# Designing a minibinder for a DUF2283 domain-containing protein

The target is a DUF2283 domain-containing protein from Pseudonocardiaceae.

Target sequence: MHWEYSPDSDAAYLHLTRAEPAAGRESIEVPVPDAVTSAVVLDWQDGILVGIEVQRASTVLDPDLLARAMRPGQT

Starting binder: MSKKLKKLVEEKKEEAMKEFKKAVEKDDGKEDRIPQTFIYELKDGGNKYELHLFARAELYKDTGEYDYKIYSKIVKTN

Predicted starting complex, target first:
């Protein structure tokens, strides 16, 4: 389980599984407070929560979390 | 939100998705997950809004194709 953060797009993704993305995923946006302009999305696969996406992540996530998150090209 | 504003939001989502798919197809076949934000100003009945669209593409390894999604957040600015 790890956060991935793309600074260029300001998007963070929490991986809750090691499985690769596959057809049949359901992506469900969740409500956020009215003052928040970020999107928060839950990804489901076969009834399992497999990931959480947070867009405009720098506005809603702890900067220390984003600094420690994995970057694109990091394995 | 009025019916007119809801229709306009859906139109902008369609426009943004078309542009986003072109961008993903053009140069980014090497990335598994591609997010992009679009921002529009909308007006309805004397009110002004900012429409934030959050597009994403995710490469499905079993099909070799991208899955596309788009989400919206609208904020009144007056």

All structures and outcomes here are model predictions, and none comes from an experiment.

1. With the starting binder as the incumbent, or best design so far, what do E58Y and Y60D in strand 2 and K69R in strand 3 do?

Result: Predicted affinity decreases, and the incumbent stays. Binder E58 forms a salt bridge with target R25, Y60 lies against target loop residues P21, A22 and A23, and K69 touches target S27. The variant cannot be placed reliably, so its contacts are unknown. A short, charged aspartate plausibly covers that nonpolar loop poorly, but any of the replacements could contribute.

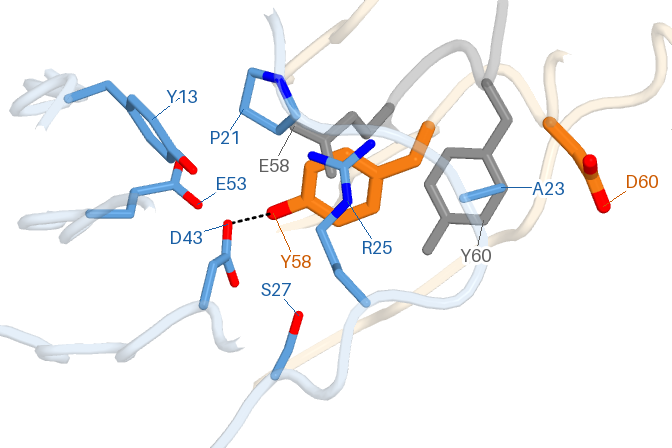
Binder E58Y and Y60D, old side chains gray and new ones orange, are shown with target P21, A23, R25 and D43 in blue. Here and below, any dashes link polar atoms that lie close in one sampled model; the text follows the consensus of the predictions, so the two can differ.

2. How does the binder fare with R56Q in strand 2 and Y71L in strand 3?

Result: Predicted affinity is about the same, so neither is kept. Binder R56 forms salt bridges with target D43 and E53 and a hydrogen bond with S27, while glutamine only hydrogen-bonds to E53. Leucine scarcely reaches target E29 and V41, where the tyrosine rests. Binder K69 takes over the arginine's polar partners, which may cushion the loss.

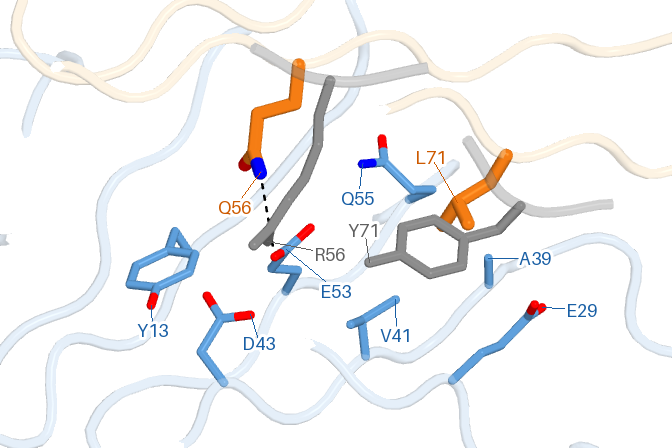
Binder R56Q and Y71L appear with target E29, V41, D43 and E53.

3. What follows from F54Y and E58P, both in strand 2?

Result: Modelled binding hardly changes, and the incumbent stands. Tyrosine preserves the ring's packing against target A39, Q55 and R56, gives up S38, and hydrogen-bonds to the backbone of target T37. Proline loses the glutamate's contacts with target P21 and R25. Either those contacts matter little or the replacements offset each other.

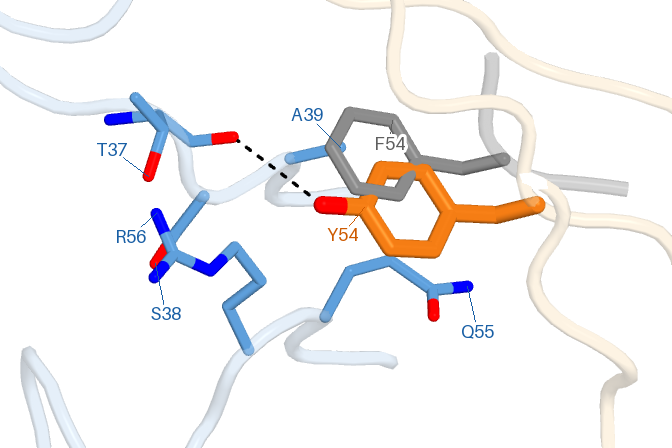
Binder F54Y is shown among target T37, S38, A39, Q55 and R56.

4. Suppose the binder takes D62W in a loop and K73F in strand 3. What happens?

Result: Predicted affinity stays roughly level, and both are set aside. Tryptophan exchanges a hydrogen bond to the backbone of target A23 for packing along P21 to A23, while binder Y60 and K61 lose part of their hold there. Phenylalanine still touches target T37 but cannot donate the lysine's hydrogen bonds to the backbone of target P33, D34 and V36. New packing may balance the lost bonds.

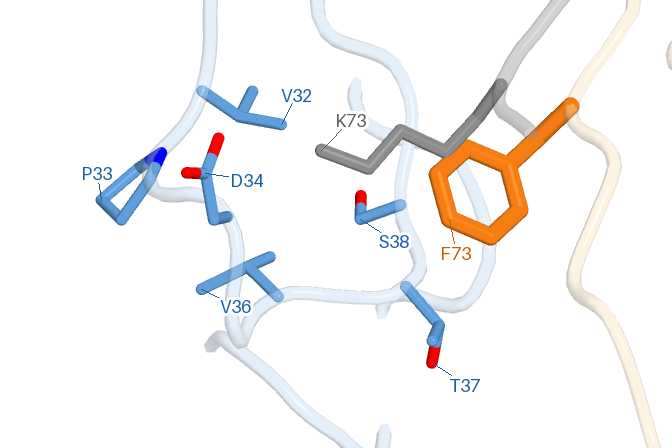
Binder K73F appears beside target P33, D34, V36 and T37.

5. What is the effect of R56H, L59K and Y60R, all in strand 2?

Result: The set is predicted to diminish binding and is dropped. No dependable binding arrangement emerges. Histidine, shorter and usually neutral, is unlikely to reproduce the arginine's salt bridges with target D43 and E53, and Y60R removes the ring covering target P21 to A23. Binder L59 only grazes target P21, though its replacement cannot be cleared of blame.

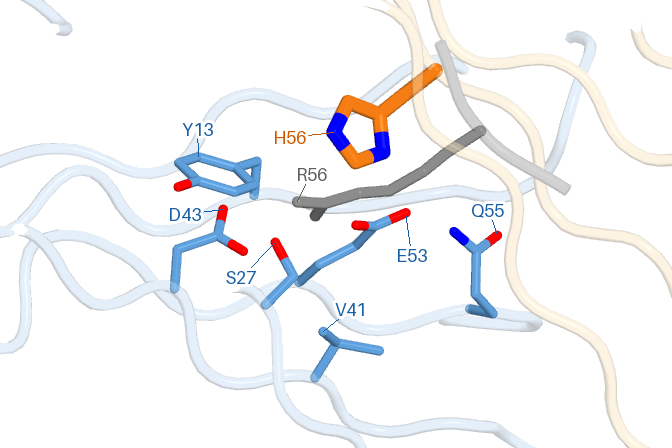
Binder R56H is drawn with target Y13, S27, D43 and E53.

6. How do D28G in a loop and P35A in strand 1 affect the design?

Result: Predicted affinity increases greatly, making this the incumbent. Binder P35 packs against target S9 and A11, whereas A35 forms a backbone hydrogen bond to S9. Unlike proline, alanine has a backbone NH and fits readily into a strand. Position 28 has no lasting target contact in either form, but nearby binder E31 now reaches target S6 and P72. A less constrained backbone may explain the gain, though the replacements are not tested separately.

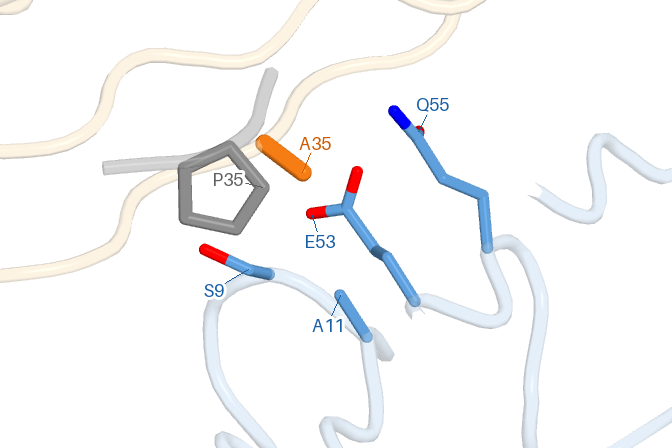
Binder P35A is shown with target S9, A11, E53 and Q55.

7. What comes of H52N and R56H in strand 2, together with K61E in the following loop?

Result: A large decrease in predicted affinity leaves the incumbent in place. Binder H56 touches target E53 but lacks the arginine's salt bridges, and binder R33 also loses its bridge to E53. N52 gives up packing on target T37. E61 keeps the backbone hydrogen bond to target P21 but brings negative charge beside target E20. Poorer charge matching with this acidic surface is a likely contributor.

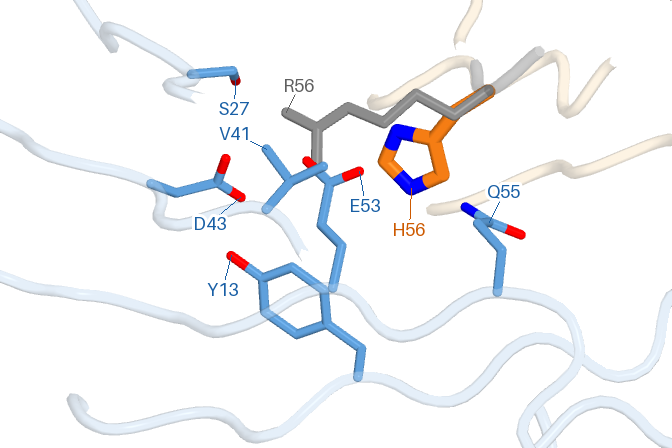
Binder R56H appears among target S27, V41, D43 and E53.

8. Where does the design stand after I34G in strand 1 and R56W in strand 2?

Result: Computed affinity is essentially unchanged, so neither carries forward. Glycine removes only a faint contact with target S9. Tryptophan gives up the salt bridges but spreads over target A11, Y13, E53 and Q55, while binder R33 switches its bridge from target E53 to E4. Broad packing can apparently stand in for charge at binder position 56, which the smaller histidine may be unable to do.

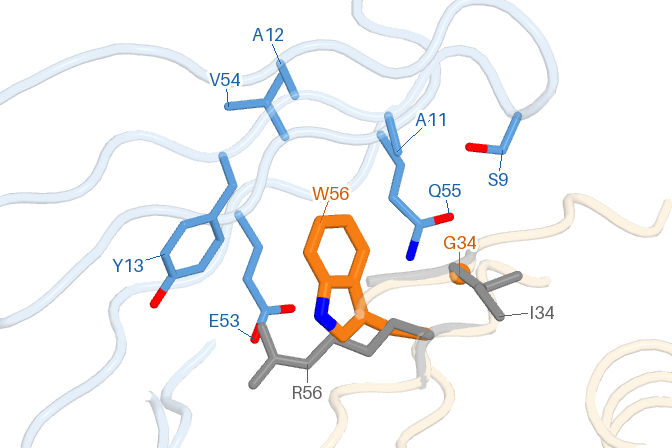
Binder R56W and I34G are drawn with target S9, A11, Y13, E53 and Q55.

9. What do E14A in the helix and H52F in strand 2 bring?

Result: The pair is predicted to boost binding and joins the incumbent. Phenylalanine keeps the histidine's contact with target T37 and adds target R56, whose long side chain offers a surface for a ring. Binder T37 also gains packing on target R56 and a hydrogen bond to target Q55. Binder position 14 makes no steady contact, so H52F is the likelier cause, although alanine could help by stabilizing the helix.

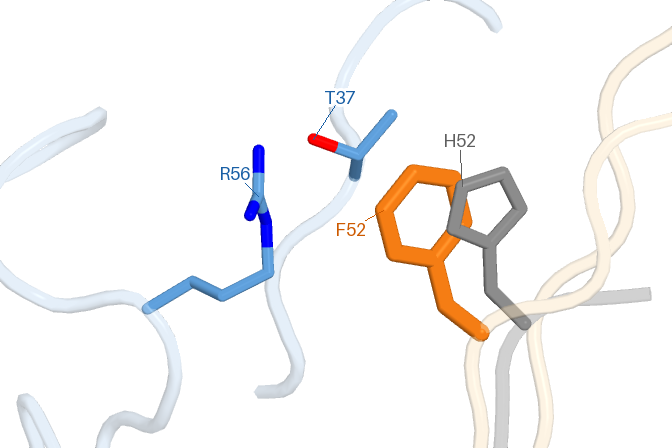
Binder H52F is shown beside target T37 and R56.

10. How does the binder respond to K26A in the helix and E65K in strand 3?

Result: There is little change in predicted affinity, and the incumbent remains. Neither position engages the target steadily before or after, which may be why removing one charge and reversing another is tolerated.

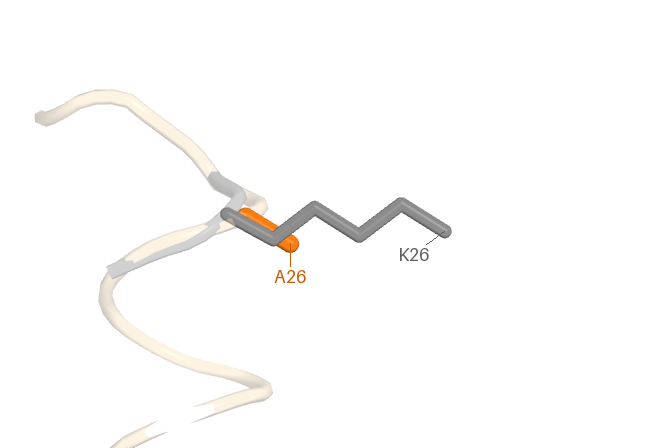
Binder K26A is shown, with no target residue near enough to draw.

11. What if K26A comes with K48T in strand 2?

Result: Predicted affinity again holds steady, and neither replacement is retained. Both lysines lack a persistent target partner, as do the alanine and threonine, so these positive charges appear dispensable.

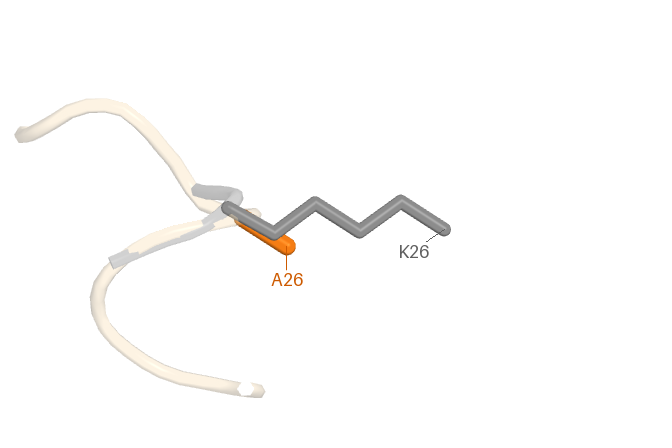
Binder K26A appears without any nearby target residue.

12. What happens with E58A in strand 2, plus K69R and I74V in strand 3?

Result: Expected binding is much the same, so the incumbent continues. Alanine loses packing on target P21 and the salt bridge to R25, but also removes a negative charge near target D43, and these effects may cancel. Binder R69 only brushes target R25 and S27, and position 74 stays out of steady contact.

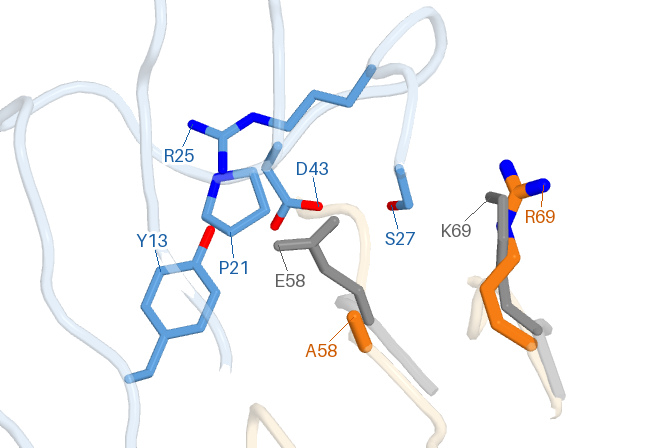
Binder E58A and K69R are drawn with target P21, R25, S27 and D43.

13. How do R33Y and I39Y in strand 1 combine with R56H in strand 2?

Result: They are predicted to diminish binding sharply and are discarded. In the incumbent, binder R33 and R56 both pair with target D43 and E53, and R33 also leans on target Y13. Binder I39 has only marginal contact with target R56. The variant's placement is uncertain, but removing both arginines probably deprives the acidic patch of its main partners.

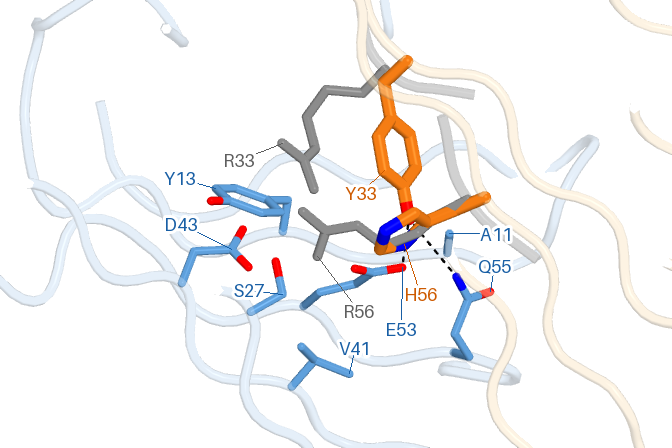
Binder R33Y and R56H appear with target Y13, D43, E53 and Q55.

14. What is the outcome of K26A in the helix, E31L in a loop and E58A in strand 2?

Result: Predicted affinity increases, and the variant becomes the incumbent. L31 lightly touches target P72, while A26 and A58 have no steady partners, and binder R56 loses its bridge to target D43. These contacts do not explain the gain. K26A and E58A each appear in earlier neutral rounds, which points tentatively to E31L or the combination, perhaps through reduced negative charge near an acidic target.

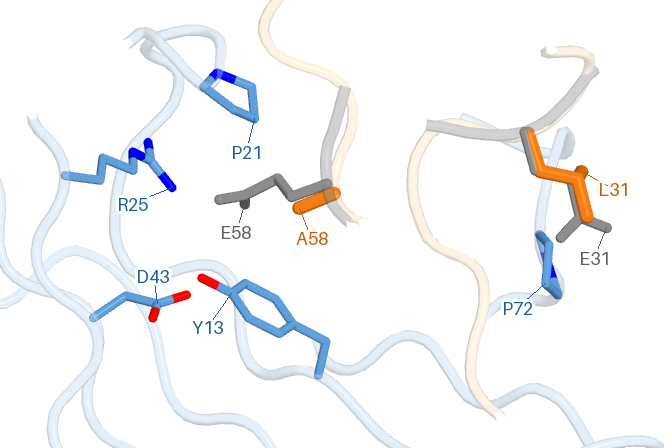
Binder E58A and E31L are shown with target P21, R25, D43 and P72.

15. What do R56E and Y60M in strand 2 do alongside K73L in strand 3?

Result: Predicted affinity decreases steeply, and the incumbent is kept. With no trustworthy model of the new complex, the old contacts are the only guide. Glutamate would face target E53 with a like charge, methionine removes the ring against target P21 to A23, and a leucine side chain cannot hydrogen-bond to the target backbone. Since K73F is tolerated in round 4, the other replacements are stronger suspects.

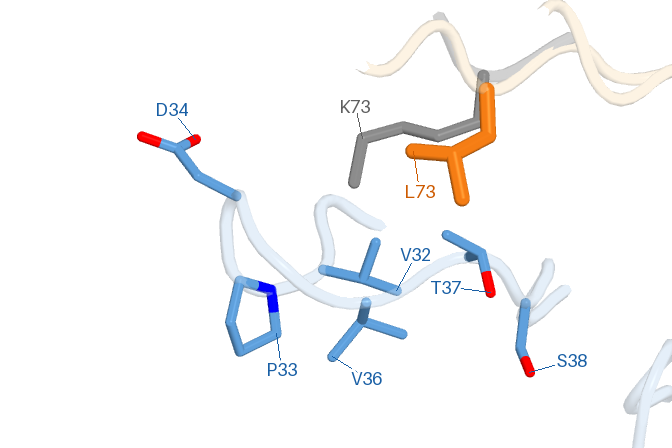
Binder K73L, overlaid on the earlier design's pose, appears with target P33, D34, V36 and T37.

16. How does the design fare with F54W in strand 2 and D62V in a loop?

Result: This pair is predicted to diminish binding greatly and is not adopted. The variant finds no convincing position on the target. Binder F54 nestles among target T37, S38, A39, Q55 and R56, a site that accepts tyrosine in round 3 but may be too tight for tryptophan. Valine cannot make the aspartate's hydrogen bond to target A23. Round 4 tolerates that loss, though branched valine might also strain the loop.

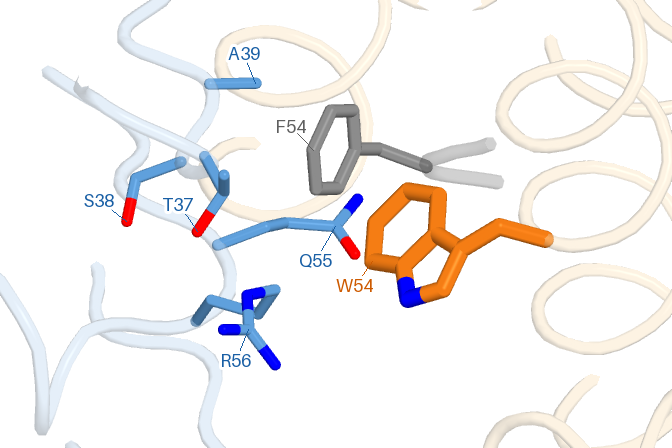
Binder F54W, overlaid on the earlier design's pose, is drawn with target T37, S38, A39, Q55 and R56.

17. What follows from binder T37L in strand 1 and Y60K in strand 2?

Result: Predicted affinity decreases by a wide margin, so the incumbent stays. Leucine rests against target R56 as threonine does, but lysine only skims target P21 and A22 and loses A23. The missing aromatic cover is the more evident explanation, although T37L may contribute.

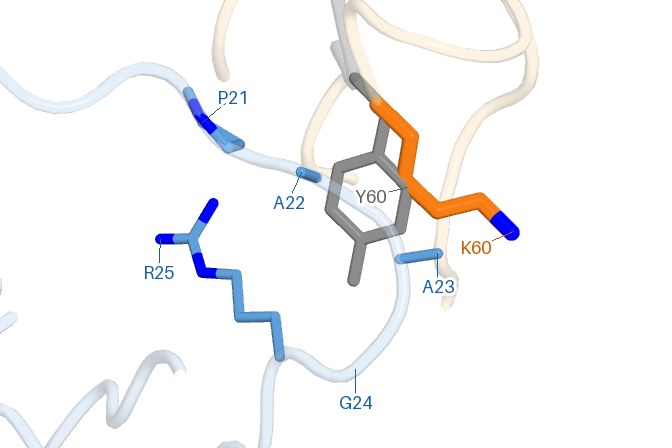
Binder Y60K is shown beside target P21, A22, A23, G24 and R25.

The best design overall comes from round 14 and carries E14A, K26A, D28G, E31L, P35A, H52F and E58A. Its predicted affinity is far above that of the starting binder, and its interface is modelled with confidence.

Final binder: MSKKLKKLVEEKKAEAMKEFKKAVEADGGKLDRIAQTFIYELKDGGNKYELFLFARAALYKDTGEYDYKIYSKIVKTN

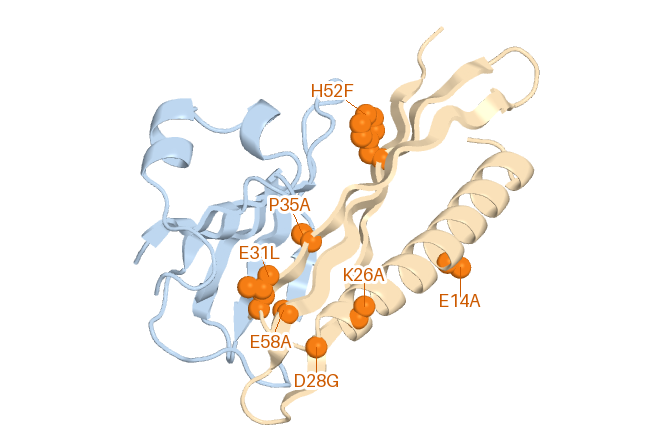
The whole final complex shows the target in pale blue, the binder in pale orange and the side chains that differ from the start as orange spheres.

The predictions favor arginines at binder positions 33 and 56, facing the acidic patch of target D43 and E53. Glutamine or tryptophan is tolerated at 56, apparently when other contacts compensate, whereas every combination containing histidine or glutamate there fares worse.

They also favor aromatic rings on either side of that patch. Binder F52 and F54 cover the surface around target T37 and R56, with tyrosine acceptable at 54 and tryptophan suspect. Binder Y60 covers target P21 to A23, and every round replacing it loses ground, though always alongside other replacements. Binder K61, D62 and K73 add hydrogen bonds to the target's loop backbones and Y71 packs against target E29 and V41, but these contacts appear more negotiable.

The largest predicted gain comes with glycine at binder position 28 and alanine in place of proline at 35, while the salt bridge from position 58 is dispensable. The models argue against adding negative charge beside the target's acids, removing both arginines together, or giving up the ring at binder position 60.